Mutating a nanobody against a PqqD family protein

The target is a PqqD family protein from an unclassified member of the Acidobacteriota, and the sequence used here may be just one domain of it. The binding site spans a set of strands and the helices beside them, with polar and charged residues around a hydrophobic patch.

Target sequence: MNVSGVAFLVSQPDGKATLEVAGRPVFELNPVAALIWENLAVGLPTPEIIAQLARRYNIPEERAASDVTNFIKLLTQYLLLIDDAQLTPG

The binder is a nanobody of 124 residues, numbered sequentially along the chain and not by an antibody scheme.

Starting nanobody: QVQLQESGGGLVQAGDSLRLSCAASGRTSSIDSMGWFRQAPGKEREFVAGINRSGTSTHYADFVKGRFTISRDNVKNTVYLQMNSLKPEDTAVYYCAAYPEIPYMRPLDEADYWGQGTQVTVSS

In silico complex, binder last:
């Protein structure tokens, strides 16, 4: 899976971020979501994202996995996630 | 719940400044981010500026950056928009928006609370 190339993350000093589309702020992300987005955008596998999130916030991996799963559902809902199967038609 | 009341709009000339205020009342402790939108007749409502809970992080639409400043007074539960160097194309109804803390992400144009708007008219 991969994030859509039409949205760009703009980080803020408090750890939050804004997703801009066509130069316009469209979404606001909390710090957990911003970190997950950045890792998805560079192509990290989900288990690595979960491990990094758990380490960064000193939380159990089960909690981090729930955060990653919940955020991915929102990205799907807003059409910000691209299925890898769509990128390789064969 | 939360009620938002804008004030400070009016008729001014190009080059003038205005300061908009938005007072929040009700369950104001539930408010996280706040912001300003505007809508000119026949156009879609567009984001102008946003500010986090503490007032330490701000962001602006590209077309207003440098001329407008958003700020926040959490003792008064009020957000402000200082608008300098106003142009006729800034003519619009300006709306205050408030967002409760929501996990992960939210669309900026889907705020939980909106004010009724204040008219800003800039004549040449």
């Amino acid at each position: 899976m991969n994030v859509s190339g039409v949205a760009f993350l703009v980080s803020q000093p408090d750890g939050k971020a804004t997703l801009e589309v066509a130069g316009r702020p469209v979404f606001e992300l909390n710090p957990v979501a911003a970190l997950i987005w950045e890792n998805l955008a560079v192509g990290l596998p989900t288990p690595e994202i979960i491990a990094q999130l758990a380490r960064r916030y000193n939380i159990p991996e089960e909690r981090a996995a729930s955060d990653v799963t919940n955020f991915i559902k929102l990205l799907t809902q807003y059409l910000l996630l691209i299925d890898d199967a769509q990128l390789t038609p064969g | 719940q939360v009620q938002l009341q804008e004030s400070g709009g009016g008729l001014v000339q190009a080059g003038d400044s205005l300061r908009l205020s938005c007072a929040a009342s009700g369950r104001t402790s539930s408010i996280d981010s706040m912001g300003w939108f505007r809508q000119a007749p026949g156009k879609e409502r567009e984001f102008v500026a946003g500010i986090n809970r503490s007032g330490t992080s701000t962001h602006y639409a590209d077309f207003v950056k440098g001329r407008f400043t958003i700020s926040r007074d959490n003792v008064k539960n009020t957000v402000y928009l200082q608008m300098n160097s106003l142009k006729p194309e800034d003519t619009a109804v300006y709306y205050c928006a408030a967002y409760p803390e929501i996990p992960y992400m939210r669309p900026l144009d889907e705020a939980d609370y909106w004010g009724q708007g204040t008219q800003v008219t800039v004549s040449s």

All structures and binding outcomes described here come from a structure prediction model, not from experiments.

At the start, the nanobody's CDR3 runs along the target strand from P25 to L29 and reaches the helix carrying F71, L74 and Y78. CDR1 and CDR2 meet the target's Q12, D14, K16, T18 and E28. Each variant adds one mutation to the incumbent, the best design so far, and is compared with it.

The first variant changes D to N at position 32, in CDR1, and is predicted to impair binding. The binder's D32 forms a salt bridge with the target's K16. Asparagine is nearly the same shape but neutral, and with it the model cannot place the nanobody reliably. The charge probably matters, and the starting design remains the incumbent.

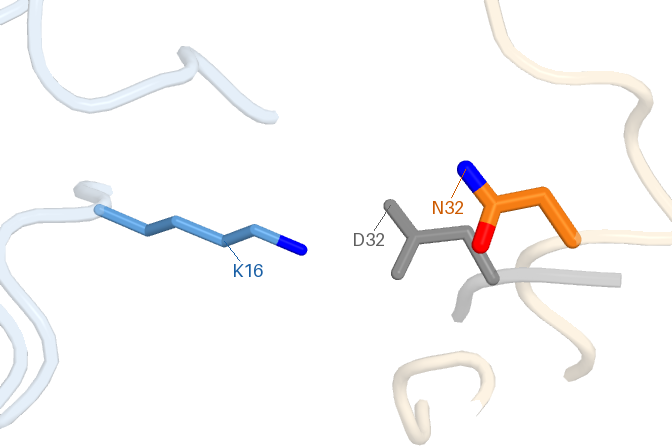
D to N at binder position 32 near the target's K16, with the old side chain in gray, the new one in orange and target residues in blue. In every panel, a dashed line is a polar contact in that particular model; the text counts only contacts that most of the models share.

Next door, S to G at position 33 is predicted to be damaging. The serine hydroxyl makes a hydrogen bond to the target's E28, which glycine has no side chain to replace. No dependable binding arrangement emerges, plausibly for want of that bond, so the serine stays.

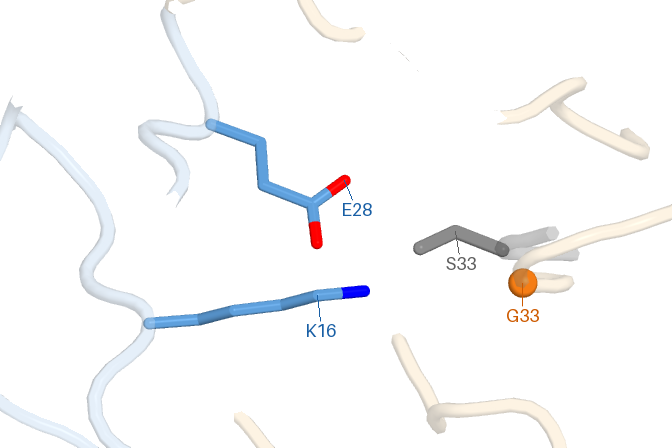
S to G at binder position 33, with the target's K16 and E28.

In CDR3, Y to G at position 104 is predicted to impair binding severely. The tyrosine hydrogen bonds to the target's D67 and N70, rests against F71 and L74, and pairs its backbone with N30. Glycine removes both ring and hydroxyl while loosening the loop, and the modelled complex becomes uncertain. This variant alone cannot say which loss matters most, and it is discarded.

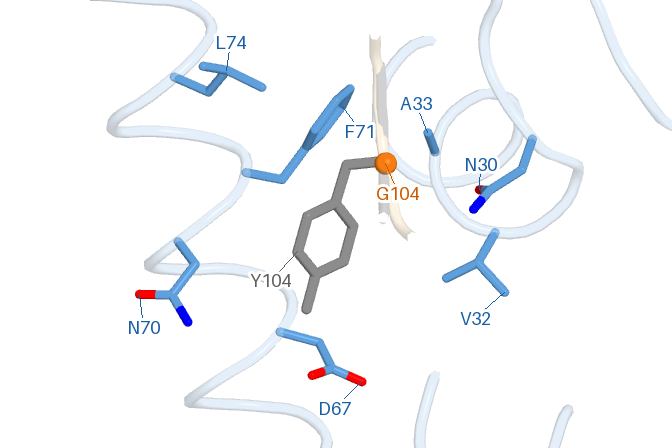
Y to G at binder position 104, with the target's N30, D67, N70, F71 and L74.

Changing S to G at position 57, in CDR2, is predicted to be highly advantageous. The serine has a hydrogen bond to the target's Q12, whereas glycine only grazes Q12 and P13. The contacts do not explain the gain, though glycine may let the loop take a more comfortable backbone shape. This variant becomes the incumbent.

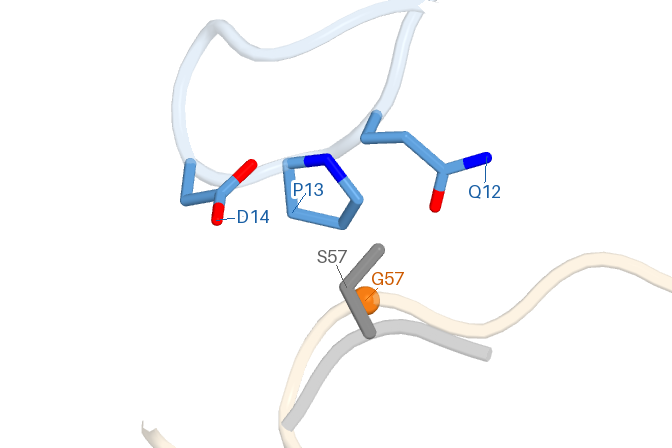
S to G at binder position 57, with the target's Q12, P13 and D14.

With L to M at position 108, in CDR3, binding is predicted to suffer badly. The leucine lies against the target's P25, V26 and F27 and makes a backbone hydrogen bond with V26. Methionine keeps all of this and also reaches T18 and E28, so no lost contact accounts for the result. Touching more of the target is not necessarily better, and the leucine is retained.

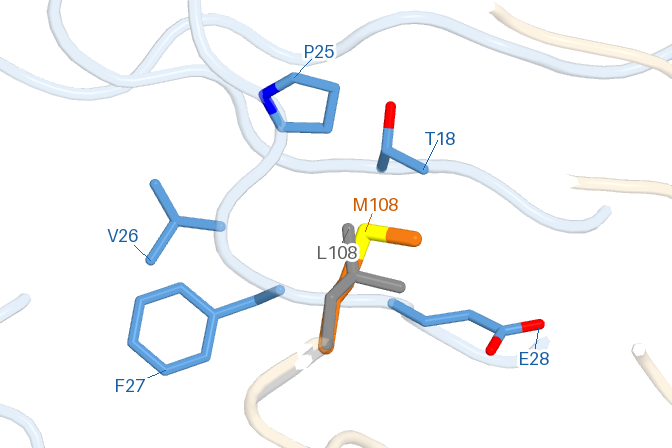
L to M at binder position 108, with the target's T18, P25, V26, F27 and E28.

Y to R at position 104 is predicted to be very damaging. Arginine could in principle pair with the target's D67, but the model finds no convincing placement for this nanobody. A flexible, charged chain is probably a poor substitute for an aromatic ring beside the target's F71 and L74. The incumbent stands.

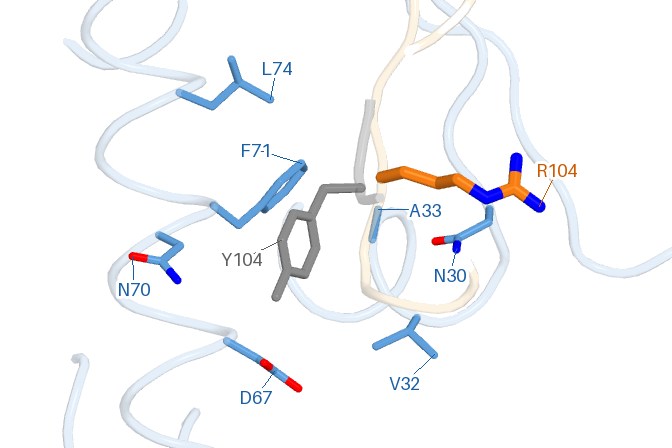
Y to R at binder position 104, with the target's N30, D67, N70, F71 and L74.

L to F at position 108 is predicted to be tolerated, leaving binding about the same. Phenylalanine keeps the backbone bond to the target's V26 and touches the same residues as methionine did, while the binder's D62 newly meets the target's G23. Why the two replacements fare so differently is unclear, although leucine and phenylalanine are both less flexible than methionine. With no clear gain, the mutation is not carried forward.

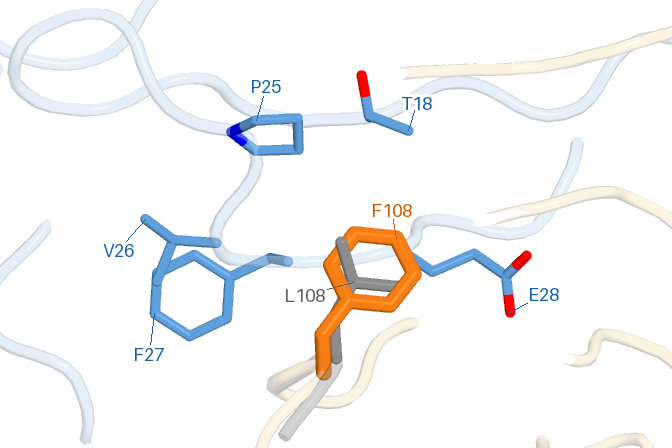
L to F at binder position 108, with the target's T18, P25, V26, F27 and E28.

The next mutation, D to S at position 109 in CDR3, is predicted to improve binding. Neither residue has a lasting contact with the target. Elsewhere, the binder's H59 gains a hydrogen bond to the target's Q12, and the backbone of the binder's I102 loses one to N30. The effect is presumably indirect, through loop shape or the removal of a negative charge. The new incumbent carries both G57 and S109.

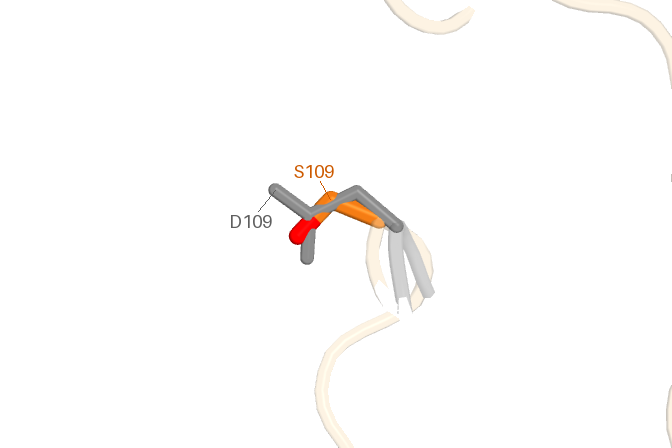
D to S at binder position 109, with no target residue near enough to be drawn.

Back in CDR2, N to R at position 52 is predicted to impair binding sharply. The asparagine sits against the target's D14 and hydrogen bonds to it. Arginine might seem a natural partner for an aspartate, yet it leaves the model unsure how the proteins meet. It may be too long for the space, or be repelled by the target's nearby K16. The asparagine stays.

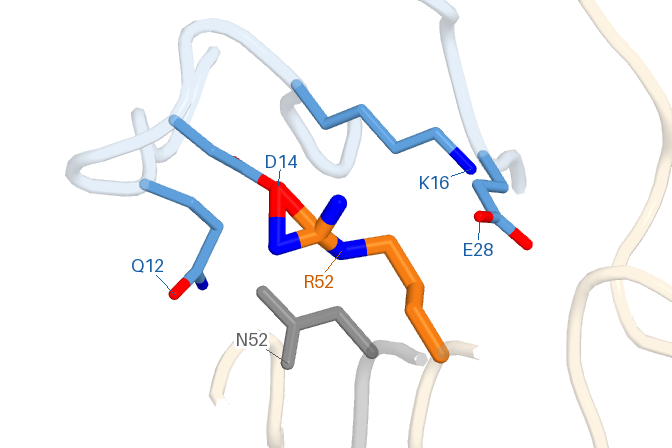
N to R at binder position 52, with the target's Q12, D14, K16 and E28.

R to K at position 106, in CDR3, is predicted to be damaging. Both residues are positive, and both pair their backbone with the target's E28. The variant even adds a hydrogen bond from the binder's H59 to the target's T18, and a contact from the binder's I102 to E28. These contacts leave the decline unexplained. Arginine, which is kept, may help support the loop itself.

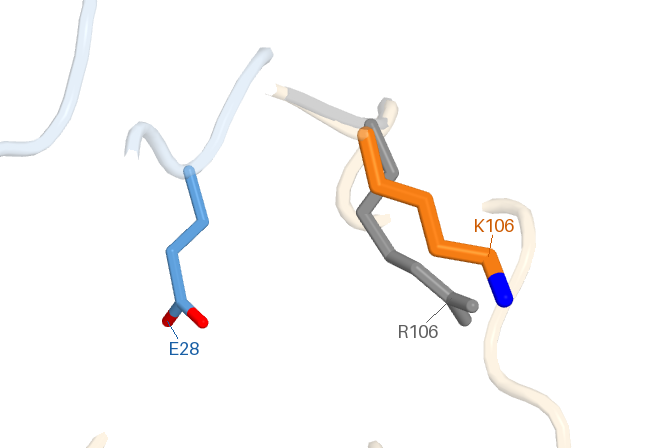
R to K at binder position 106, with the target's E28.

For Y to E at position 104, the prediction is a large loss of binding. The tyrosine's hydrogen bonds and ring contacts give way to a complex too uncertain to interpret. Glutamate would bring a negative charge near the target's D67 and offer little to F71 and L74. Since glycine and arginine also fare badly, the missing ring is a likely common cause. The incumbent is unchanged.

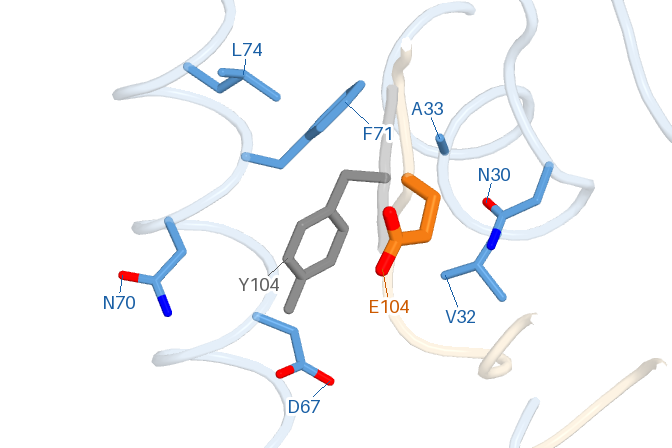
Y to E at binder position 104, with the target's N30, D67, N70, F71 and L74.

L to P at position 108 is predicted to be severely damaging. In the incumbent, the leucine lies along the target from P25 to E28, bonded to V26 through its backbone. Proline has no backbone NH and restricts the chain's geometry, so it probably disrupts that pairing. The model settles on no trustworthy complex, and the variant is dropped.

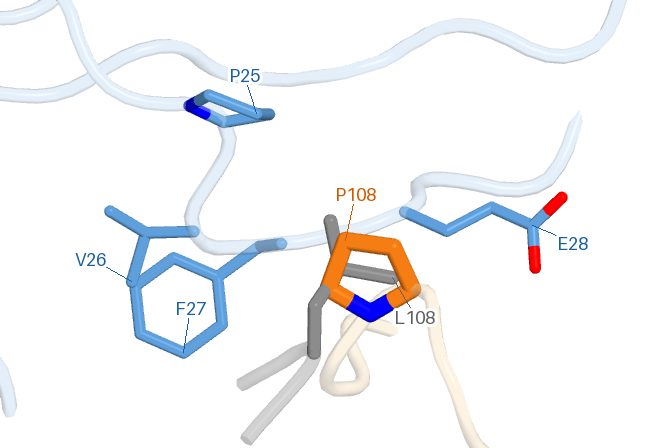
L to P at binder position 108, with the target's P25, V26, F27 and E28.

Changing S to H at position 33 is predicted to impair binding greatly. In this incumbent the serine hydrogen bonds to both K16 and E28 of the target, but with histidine the nanobody's placement is unresolved. Histidine can form hydrogen bonds, though its ring may be too bulky here. Together with the glycine result, this suggests a need for a small polar side chain, and serine remains.

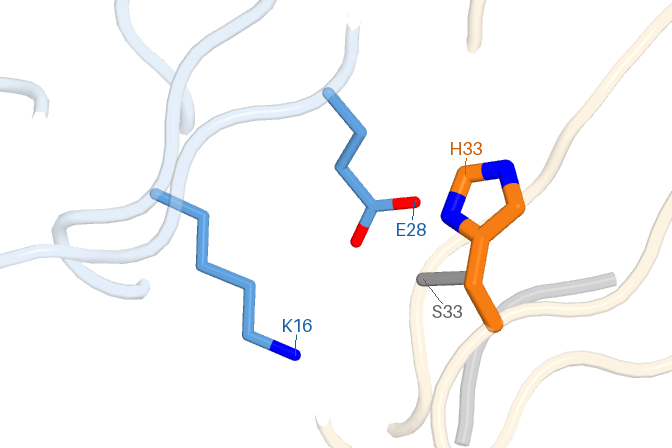
S to H at binder position 33, with the target's K16 and E28.

M to I at position 105, in CDR3, is predicted to be advantageous. The methionine occupies a hydrophobic pocket formed by the target's F27, L29, F71, L74, L75 and Y78. Isoleucine reaches all of these except L75, and the binder's framework residue D62 gains a salt bridge with the target's R24. A branched, stiffer side chain may fill the pocket with less loss of freedom, though the new salt bridge could also contribute. I105 joins G57 and S109 in the incumbent.

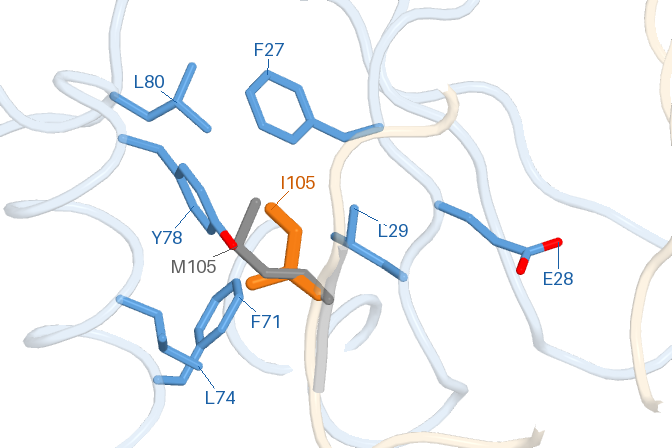
M to I at binder position 105, with the target's F27, L29, F71, L74 and Y78.

At position 107, also in CDR3, P to F is predicted to do heavy damage to binding. The proline nestles against the target's F27 and Y78, and phenylalanine keeps both while adding V26. Farther away, the binder's E46 loses a salt bridge with the target's R24, and its D62 loses a backbone bond with G23. An unfavorable approach of the binder's D32 to E28 also disappears, evidently without compensating. The larger ring, or the loss of proline's rigidity, may shift the whole nanobody, so proline is kept.

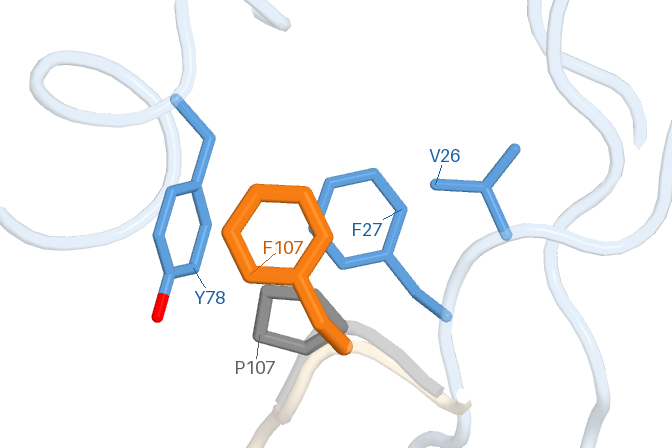
P to F at binder position 107, with the target's V26, F27 and Y78.

I to A at position 105 is predicted to weaken binding greatly. Alanine still touches the target's F27 and F71 but falls short of L29, L74 and Y78. The binder's I102 and P103 pick up contacts along the target from E28 to N30, while its Y104 loses N70 and its D62 loses the salt bridge with R24. An underfilled pocket is the likely cause, and the isoleucine stays.

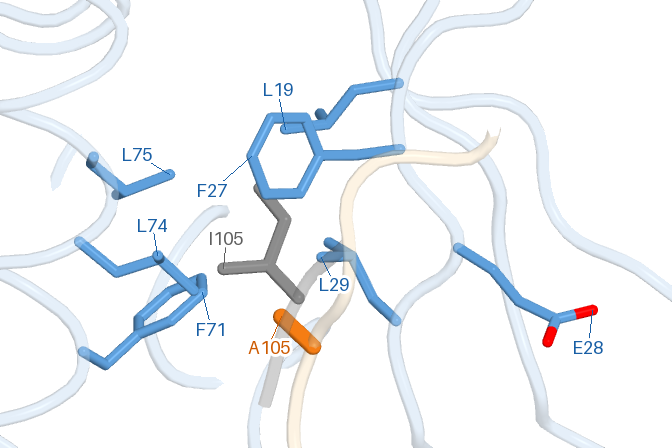
I to A at binder position 105, with the target's F27, L29, F71 and L74.

With Y to W at position 104, binding is predicted to be impaired. Tryptophan keeps the backbone bond with the target's N30, still lies against D67, F71 and L74, and extends to V32 and A33. The binder's P103 also gains a backbone bond to N30, but the tyrosine's hydrogen bonds to D67 and N70 are gone. The decline is smaller than with glycine, arginine or glutamate, suggesting that an aromatic ring does much of the work and the hydroxyl adds to it. Tyrosine is retained.

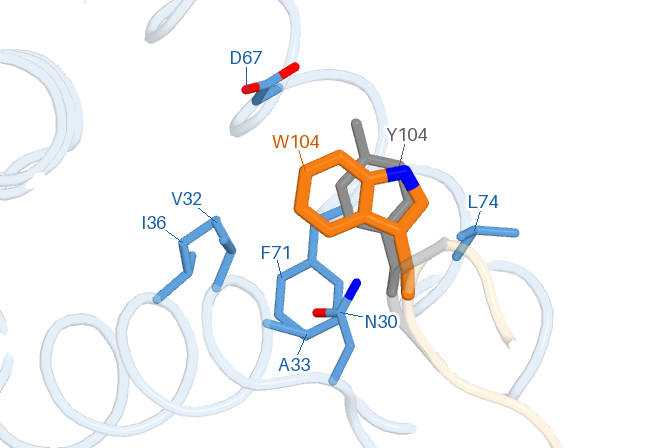
Y to W at binder position 104, with the target's V32, A33, D67, F71 and L74.

The best design overall combines S to G at position 57, D to S at position 109 and M to I at position 105. It is predicted to bind far better than the starting nanobody, and its interface is modelled with confidence.

Final nanobody: QVQLQESGGGLVQAGDSLRLSCAASGRTSSIDSMGWFRQAPGKEREFVAGINRSGTGTHYADFVKGRFTISRDNVKNTVYLQMNSLKPEDTAVYYCAAYPEIPYIRPLSEADYWGQGTQVTVSS

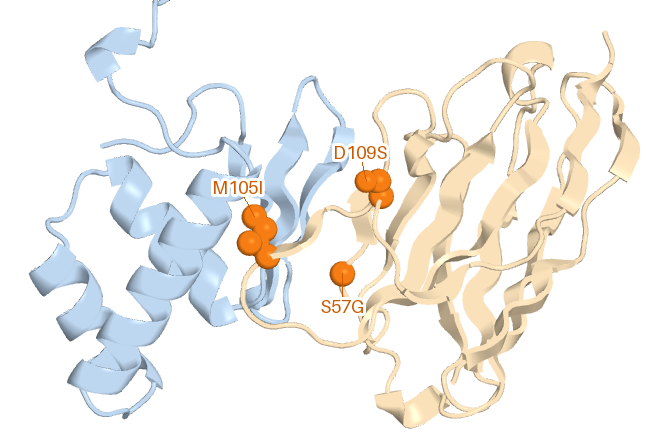
The final complex, with the target in pale blue, the binder in pale orange and the side chains that differ from the start as orange spheres.

Against this target, the predictions favor a CDR3 that pairs its backbone with the target's V26, E28 and N30 while covering the hydrophobic patch. Binder position 104 does best with tyrosine, which offers a ring to the target's F71 and L74 and a hydroxyl to D67 and N70. Position 105 wants a substantial hydrophobic side chain, with isoleucine ahead of methionine. Arginine is preferred at 106, proline at 107, and leucine or phenylalanine at 108.

Around that core, the predictions favor a negative charge at binder position 32 for the target's K16, a small hydroxyl at 33 for K16 and E28, and asparagine at 52 for D14. Glycine at 57 and serine at 109 help despite little or no direct contact. The framework's E46 and D62 form modelled salt bridges with the target's R24, though neither position is tested directly.

The changes to avoid, by these predictions, are removing the ring at 104, shrinking 105 to alanine, and placing methionine or proline at 108. Bulky replacements at 33, 52 and 107 are also disfavored, as are glycine at 33 and even the conservative swaps to asparagine at 32 and lysine at 106.